The target was the PsbP C-terminal domain-containing protein from Mesangiospermae.

Target sequence: MLLAAGAAVFLSWPNLAANAAEAKKGFLPVTDKKDGYSFLYPFGWQEVVVQGQDKVYKDVIEPLESVSVNTIPTSKQDIRELGPPDQVAEALIRKVLAAPTQKAKLIEAKENDVDGRTYYTFEFTAQAPNFTRHALGAIAIANGKFYTLTTGANERRWEKIKDRLHTVVDSFKIEARV

Starting minibinder sequence: SLETVKARLGYLKKLVKKFKKEGFTEEYEKHKKMYEEKEAAVEKAEEEEASEEELAELQDEINYFIIRARLILFIDGVLDDKDKRQ

In silico complex, binder last:
């Protein structure tokens, strides 16, 4: 069943589906036209609606299994202005994505060029006393905005869920906005 | 828990003050408004003895504003390395 057509199942509608993330078994697409991005999330995750907020989807059972996107304004034009992938990811994890009481470890950071836009993607863990979160991130600068996508799971579930989480990250696409 | 929610709200307040100090006027006004709305929601939740699920939702909402504020400060290079939370 196709919700990819902008979640509207009317007639022959929206050309929006032409630029949406490809439908894939076990995943649903979401597009934020205002901020100009799209991604896939696992079927069964529920949207968390926070007034005035970016997109968030969470598993109903596993509280750490989620994806979120933040957008903030910036005058920078390209993520490479912040530095190389490993340094930027390390700083972002340390200063923003992991709590100071957590032991963060960067596993991998990569630079990817997709349709002329540079994305940094990275993998990290954040260890708390009672659990370890295993996470993936994707960041880019476009449309006058800094985009951050983060997704993850409890370490105990990582091997089971990691392919689905990579699908989420790999599907993250920023469009030029009008 | 309510105490956790109140702690996150207090941290959001600190970030709002940081925006004012650093001259982020638009973000200051936006986050101050959101802080005031969440402050009122927390007071109501306390009065009505909100469920743990309702408190978790409030915490998530506050946490999103905290993360957004920290990203704004991060990209402009003014974010402290240490978490201000105790």
């Amino acid at each position: 069943m196709l919700l990819a057509a902008g979640a509207a199942v009317f007639l022959s509608w929206p050309n929006l589906a032409a630029n949406a993330a490809e439908a894939k078994k076990g995943f649903l697409p979401v597009t934020d036209k205002k901020d100009g991005y799209s991604f896939l999330y696992p079927f069964g995750w529920q949207e968390v609606v926070v007034q005035g907020q970016d997109k968030v989807y969470k598993d109903v059972i596993e509280p750490l299994e989620s994806v979120s996107v933040n957008t903030i304004p910036t005058s920078k034009q390209d993520i490479r202005e912040l530095g190389p992938p490993d340094q930027v990811a390390e700083a972002l994890i340390r200063k923003v994505l992991a709590a100071p009481t957590q032991k963060a470890k960067l596993i991998e950071a990569k630079e990817n060029d997709v349709d002329g836009r540079t994305y940094y993607t990275f993998e990290f863990t954040a260890q708390a006393p009672n659990f370890t979160r295993h996470a993936l991130g994707a960041i880019a600068i476009a449309n006058g905005k800094f985009y951050t996508l983060t997704t993850g799971a409890n370490e105990r579930r990582w091997e089971k869920i990691k392919d689905r989480l990579h699908t989420v990250v790999d599907s993250f696409k920023i469009e030029a906005r009008v | 828990s309510l105490e956790t929610v109140k702690a996150r709200l207090g941290y959001l307040k600190k970030l709002v003050k940081k925006f004012k100090k650093e001259g982020f006027t638009e973000e200051y006004e936006k986050h101050k408004k959101m802080y005031e709305e969440k402050e009122a929601a927390v007071e109501k939740a306390e009065e009505e003895e909100a469920s743990e699920e309702e408190l978790a939702e409030l915490q998530d909402e506050i946490n999103y504003f905290i993360i957004r504020a920290r990203l704004i400060l991060f990209i402009d290079g003014v974010l402290d390395d240490k978490d201000k939370r105790q």

All structures and binding effects here were computed rather than measured, and may be mistaken.

## Variant 1: position 71

The first substitution changed binder leucine 71 to tyrosine, in helix 3. The leucine lay against target Asn70, Ile72, Val96 and Thr148. In this model, the change appeared to leave binding no better or worse, so the starting design remained the running best.

The tyrosine traded target Asn70 and Thr148 for Leu92 and Phe146. The binder shifted, gaining a backbone hydrogen bond but losing packing elsewhere, which may have offset the ring's greater reach.

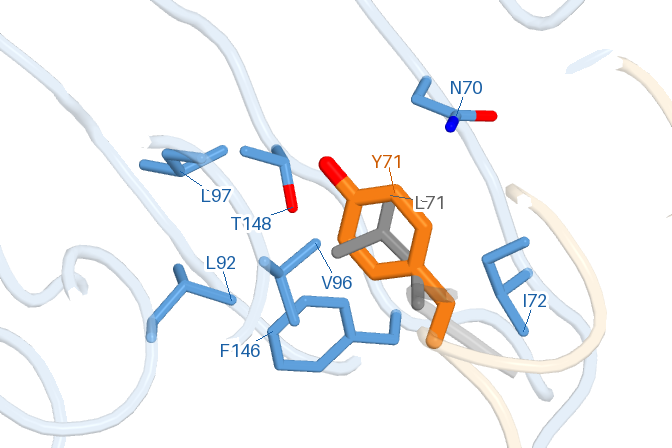
Leucine 71 (gray) to tyrosine (orange), with target residues in blue, including Ile72, Leu92, Val96 and Phe146. These views use one predicted model apiece and draw its polar contacts as dashes; only those that persist from model to model count as bonds in the text.

## Variant 2: position 71

This variant changed binder leucine 71 to phenylalanine, starting from the same contacts. The prediction suggested unchanged binding, and leucine stayed.

The ring left target Asn70 and reached Leu92 and Phe146. Again the binder moved, and its Tyr64, Arg70 and Ile75 lost some packing. Extra bulk seemed to redistribute contact without improving the fit.

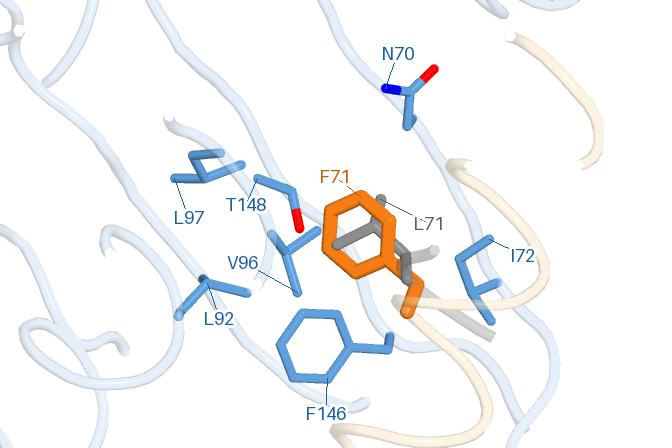
Leucine 71 to phenylalanine, with target Ile72, Leu92, Val96, Phe146 and Thr148.

## Variant 3: position 83

Binder aspartate 83 to phenylalanine altered a loop residue that only grazed target Pro100. With this substitution, predicted binding stayed flat, and it was not kept.

The phenylalanine found no lasting partner on the target, probably leaving its hydrophobic surface unused.

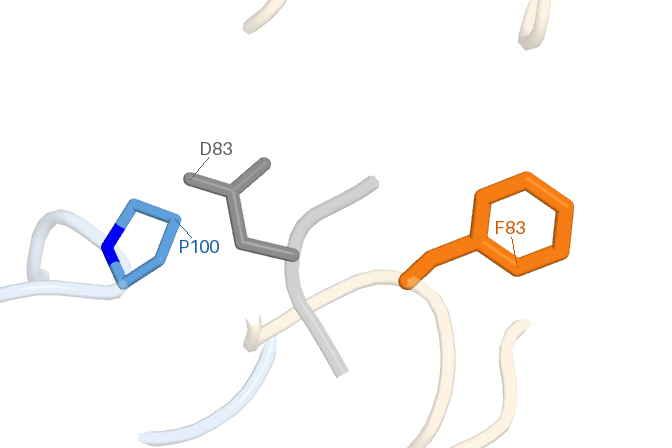
Aspartate 83 to phenylalanine, with target Pro100.

## Variant 4: position 65

Binder phenylalanine 65 to isoleucine replaced a helix 3 ring that just brushed target Gln51. In the model, this appeared to make binding far better, and the variant became the running best.

The isoleucine settled against target Gln51. Binder Tyr64 and Leu79 gained backbone hydrogen bonds to target Gln53 and Lys95, respectively, and binder Arg68 met target Gly52, although binder Ile75 left target Ile72. The smaller, branched side chain may have let the helix seat better against this target loop.

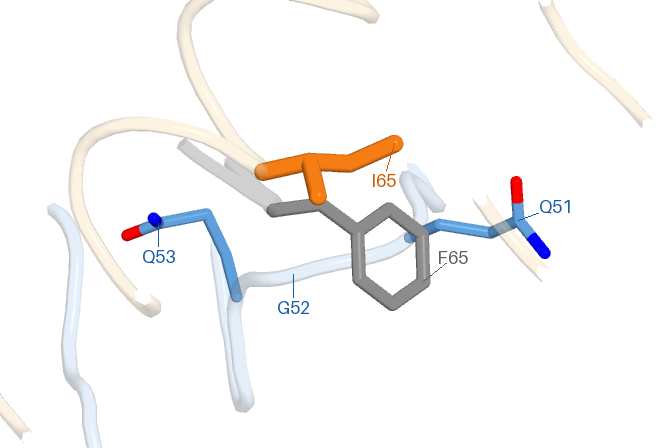
Phenylalanine 65 to isoleucine, with target Gln51, Gly52 and Gln53.

## Variant 5: position 8

Binder arginine 8 to tyrosine changed a helix 1 residue that had no stable contact with the target. Scoring suggested better predicted binding, and the substitution joined Ile65 in the running best.

The tyrosine lay along target Ala99, Pro100 and Thr101 and hydrogen-bonded to Thr101. Binder Tyr11 and Asn63 also engaged this loop, and binder Arg68 gained a hydrogen bond to target Asn70. Aromatic rings often fit well against proline, which plausibly helped draw helix 1 into the interface.

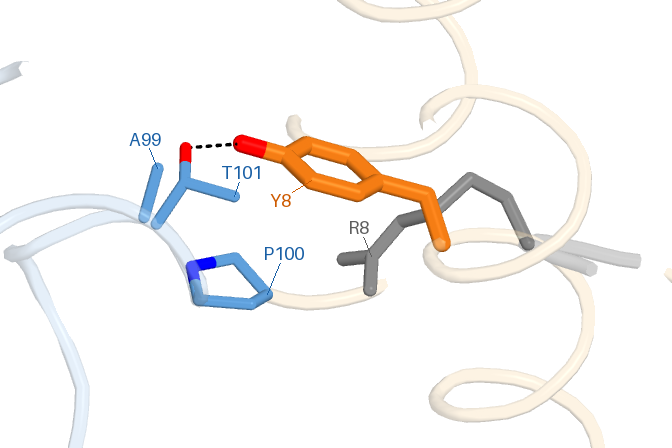
Arginine 8 to tyrosine, with target Ala99, Pro100 and Thr101.

## Variant 6: position 74

Binder phenylalanine 74 to tryptophan enlarged a helix 3 ring nestled among target Ala91, Leu92, Lys95, Val96 and Phe146. With tryptophan in place, computed binding held level, so phenylalanine was retained.

The larger ring kept those partners and added target Leu82. Binder Arg70 gained hydrogen bonds to the target backbone, but binder Arg68 lost its salt bridge to target Asp54. These and other exchanges appeared to balance.

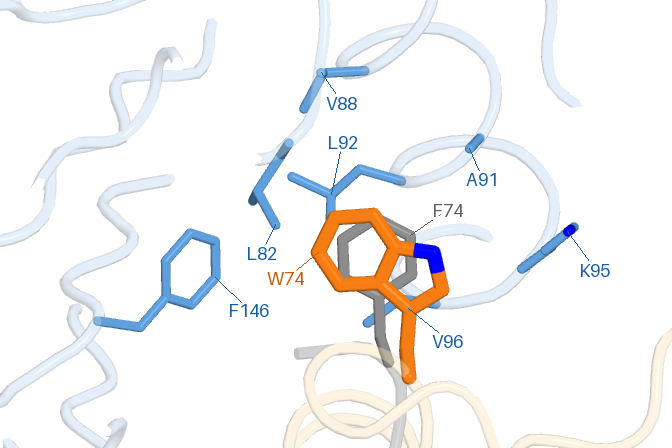
Phenylalanine 74 to tryptophan, with target Leu82, Ala91, Leu92, Val96 and Phe146.

## Variant 7: positions 64 and 75

This variant combined tyrosine 64 to alanine and isoleucine 75 to valine in binder helix 3. The tyrosine touched target Val50 and Gln53, and the isoleucine touched Lys76, Leu82 and Phe146. As modelled, the pair left binding about where it was, and neither was carried forward.

The alanine still contacted target Gln53 and preserved the backbone hydrogen bond to it, while the valine kept only Phe146. Binder Leu71 also reached target Phe146, perhaps compensating for some of the lost packing.

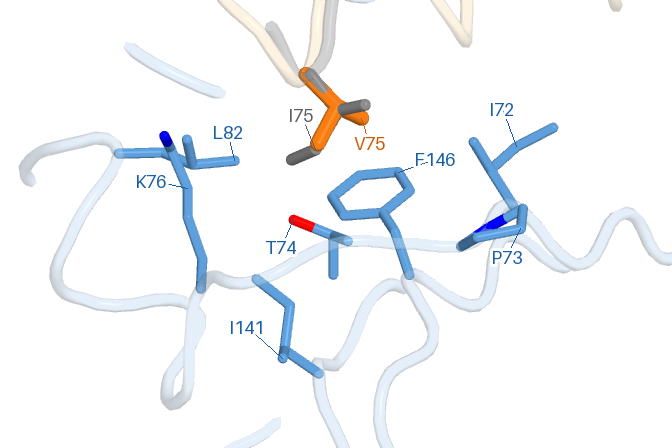
Isoleucine 75 to valine, with target Lys76, Leu82 and Phe146.

## Variant 8: positions 37 and 71

Binder glutamate 37 to aspartate, in helix 2, was paired with leucine 71 to phenylalanine. The glutamate hydrogen-bonded to target Gln51, and the leucine still met Asn70, Ile72, Val96 and Thr148. The prediction pointed to far poorer binding, and the running best stood.

The shorter aspartate lost its hold on the target. The phenylalanine reached target Leu92, Leu97 and Phe146, while binder Tyr8 lost target Thr101 and binder Asn63 lost target Ala99. A looser grip on both target loops could explain the drop. Phenylalanine 71 had been neutral alone, but in an earlier design, so neither substitution could be singled out.

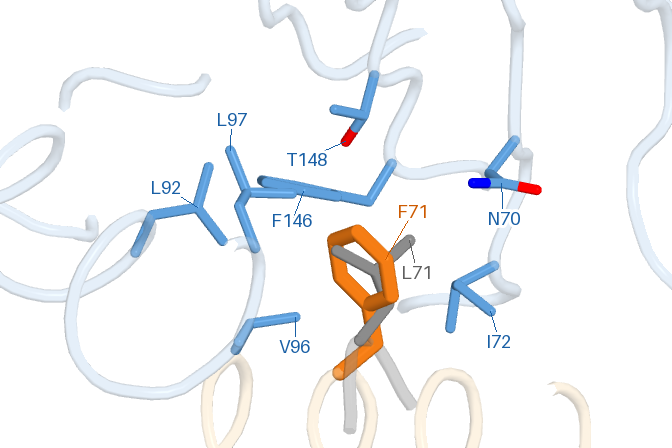
Leucine 71 to phenylalanine, with target Ile72, Leu92, Val96, Leu97 and Phe146.

## Variant 9: position 71

Binder leucine 71 to alanine removed most of the side chain lying between target Asn70, Ile72, Val96 and Thr148. After this truncation, predicted binding stayed flat, and leucine was kept.

The alanine touched only target Ile72. Binder Arg70 gained a hydrogen bond to the backbone of target Ala98, while binder Arg68 lost its salt bridge. Despite its central location, the leucine's bulk appeared dispensable.

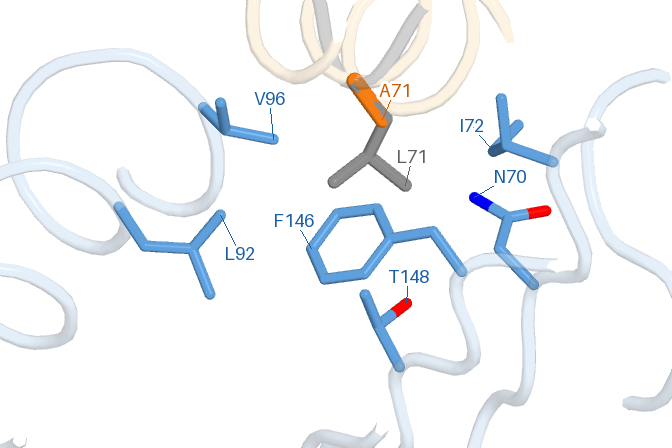
Leucine 71 to alanine, with target Asn70, Ile72, Val96 and Thr148.

## Variant 10: position 71

Binder leucine 71 to glutamine put a polar group among the same, largely nonpolar, neighbours. In this model, the binder seemed neither stronger nor weaker, and the running best was unchanged.

The glutamine rested against target Ile72 and Val96 and hydrogen-bonded to Asn70. Having a polar partner at the edge of the patch probably made the amide tolerable.

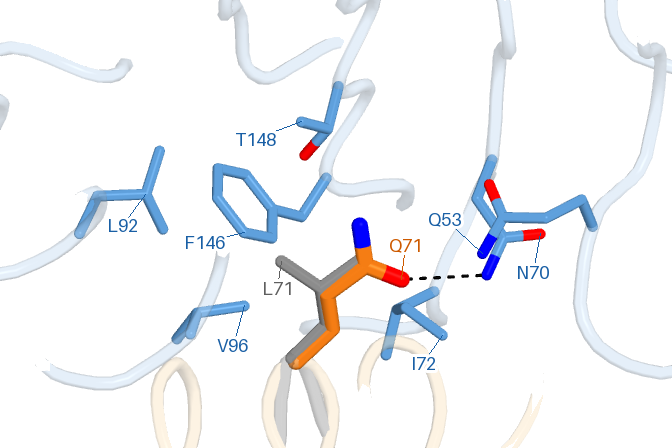
Leucine 71 to glutamine, with target Asn70, Ile72 and Val96.

## Variant 11: position 75

Binder isoleucine 75 to glutamate introduced a charge where the isoleucine touched target Lys76, Leu82 and Phe146. The calculation suggested unchanged binding, so isoleucine stayed.

The glutamate gave up target Leu82 but touched Ile72 and Phe146, hydrogen-bonded to Thr74 and formed a salt bridge with Lys76. The new polar bonds may have only repaid the cost of stripping water from a charged group.

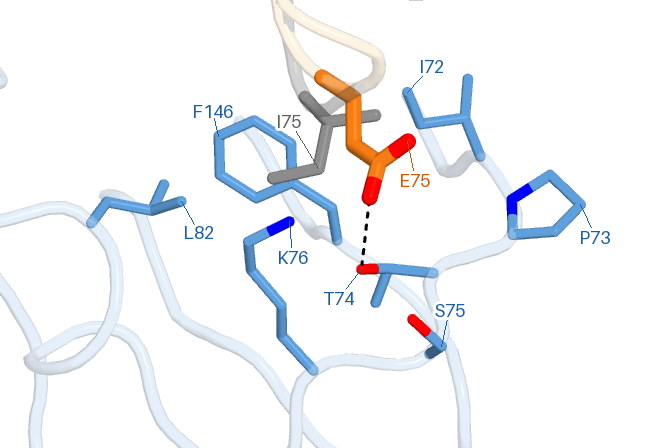
Isoleucine 75 to glutamate, with target Ile72, Thr74, Lys76 and Phe146.

## Variant 12: positions 8 and 67

Binder tyrosine 8 to phenylalanine came with isoleucine 67 to glutamate in helix 3. The tyrosine held target Ala99, Pro100 and Thr101, whereas the isoleucine merely skimmed Gln53, Asn70, Val96 and Leu97. With both applied, expected binding remained level, and neither was adopted.

The phenylalanine kept the loop packing without the hydrogen bond, and the glutamate met target Leu97. The ring may therefore have mattered more than the hydroxyl, although new hydrogen bonds from binder Arg70 to the target backbone could have masked a loss.

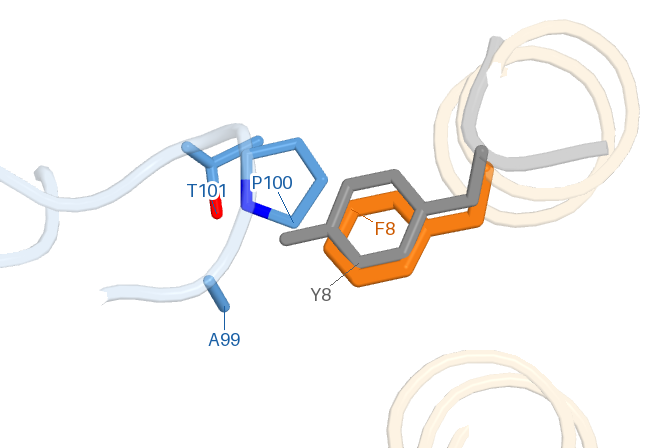
Tyrosine 8 to phenylalanine, with target Ala99, Pro100 and Thr101.

## Variant 13: positions 64 and 84

Binder tyrosine 64 to alanine was combined with lysine 84 to valine in the C-terminal loop. The tyrosine lay against target Val50 and Gln53, and the lysine scarcely reached Arg94. In the model, the pair appeared to improve binding, and both entered the running best.

The alanine retained its contact and backbone hydrogen bond with target Gln53, the valine leaned on target Lys95, and binder Arg70 bonded to the backbone of target Ala98. Valine may have suited the aliphatic stem of Lys95 while removing a positive charge near a basic patch. Neither substitution was tested alone, so the gain belonged to the pair.

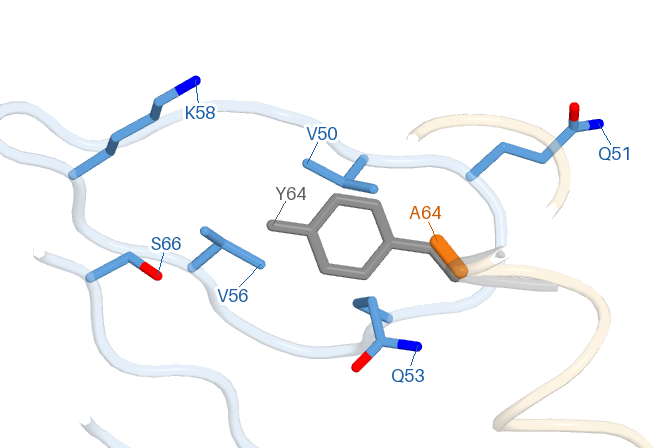
Tyrosine 64 to alanine, with target Val50, Gln51 and Gln53.

## Variant 14: position 11

Binder tyrosine 11 to histidine changed a helix 1 ring resting on target Pro100. Scoring predicted little difference in binding, and tyrosine was retained.

The histidine met the same proline, suggesting that a smaller, more polar ring sufficed.

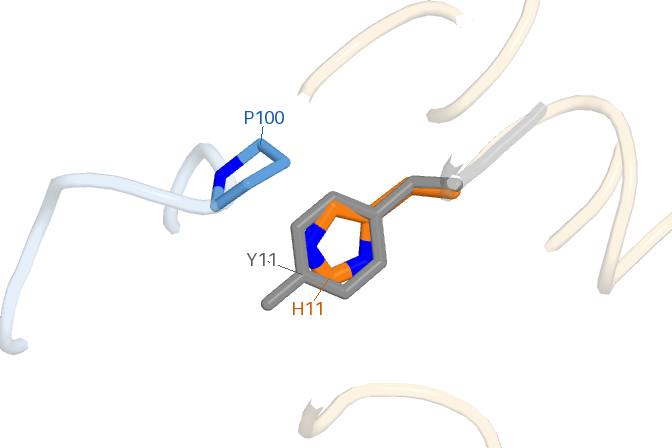
Tyrosine 11 to histidine, with target Pro100.

## Variant 15: position 64

Binder alanine 64 to proline altered the residue that touched target Gln53 and made a backbone hydrogen bond to it. With proline there, modelled binding stayed flat, and alanine remained.

The proline kept both interactions and added target Val50, while binder Tyr8 lost target Ala99. Proline often strains a helix, and the contacts did not explain why it was tolerated here.

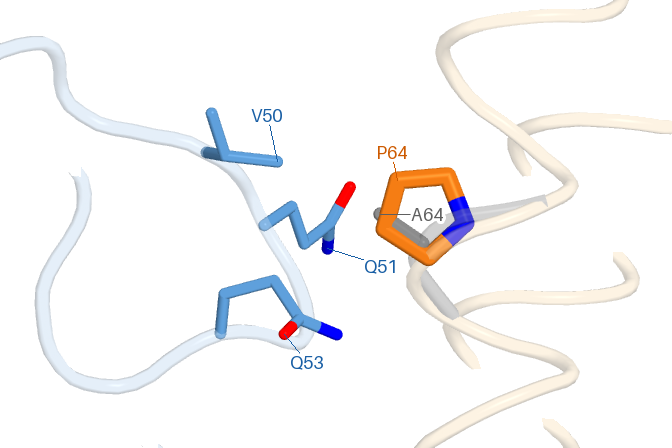
Alanine 64 to proline, with target Val50, Gln51 and Gln53.

## Variant 16: positions 11 and 24

Binder tyrosine 11 to histidine was paired with phenylalanine 24 to methionine. The tyrosine touched target Pro100, and the phenylalanine, in a loop, had no persistent target partner. As modelled, binding appeared no better or worse, and neither was kept.

The histidine again met target Pro100, and the methionine made no lasting contact, consistent with an essentially unaltered interface.

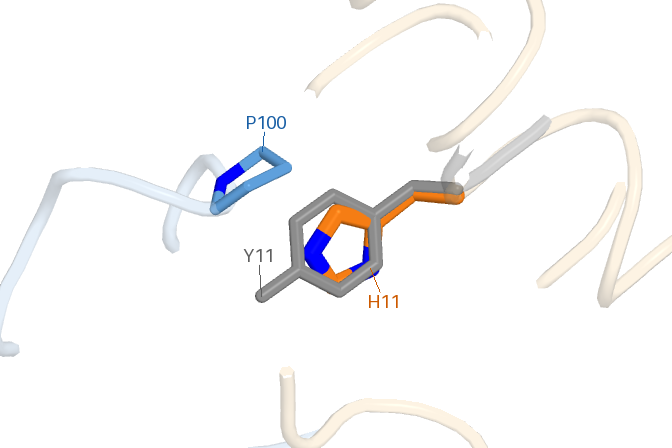
Tyrosine 11 to histidine, shown with target Pro100.

## What the predictions favored

The overall best was variant 13, carrying arginine 8 to tyrosine, tyrosine 64 to alanine, phenylalanine 65 to isoleucine and lysine 84 to valine. It was predicted to bind far better than the starting design, with a confidently modelled interface.

Final sequence: SLETVKAYLGYLKKLVKKFKKEGFTEEYEKHKKMYEEKEAAVEKAEEEEASEEELAELQDEINAIIIRARLILFIDGVLDDKDVRQ

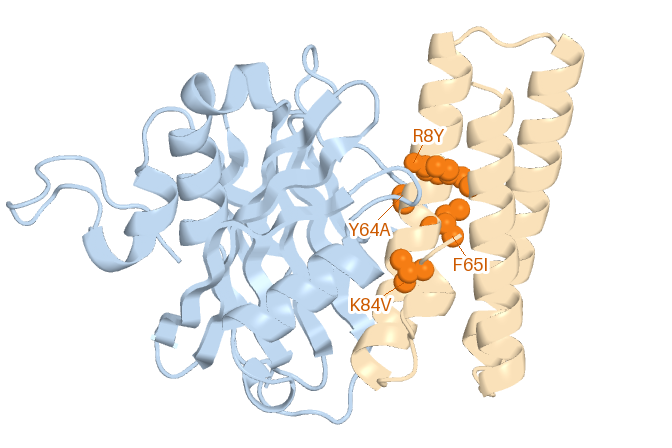
The final complex, with the target pale blue, the binder pale orange and side chains that differ from the start as orange spheres.

Binder helix 3 carried most of the interface. Its Leu71, Ile72, Phe74 and Ile75 covered a hydrophobic surface that included target Ile72, Leu82, Leu92, Val96 and Phe146. Alongside them, binder Arg68 bonded to target Asp54 and Asn70, and binder Arg70 to the backbone of target Val96 and Ala98. In the tail, binder Leu79 and Val84 met target Lys95, and binder Asp81 paired with target Arg94. Binder positions 68, 70, 72, 79 and 81 were never varied, so their roles rested on contacts alone.

The predicted gains came from the edges of that surface. The predictions favored isoleucine over phenylalanine at binder position 65, beside target Gln51, and an aromatic ring over arginine at position 8, against the target's Pro100 loop. They also favored alanine at 64 together with valine at 84, and accepted either tyrosine or histidine at 11.

They gave no reason to enlarge the side chains at binder positions 71 or 74, add a charge at 75, or place a ring at 83. Position 71 tolerated small, polar and aromatic residues individually, but none improved on leucine. The combination to avoid was aspartate at 37 with phenylalanine at 71, which lost contacts on both flanking target loops and sharply reduced predicted binding.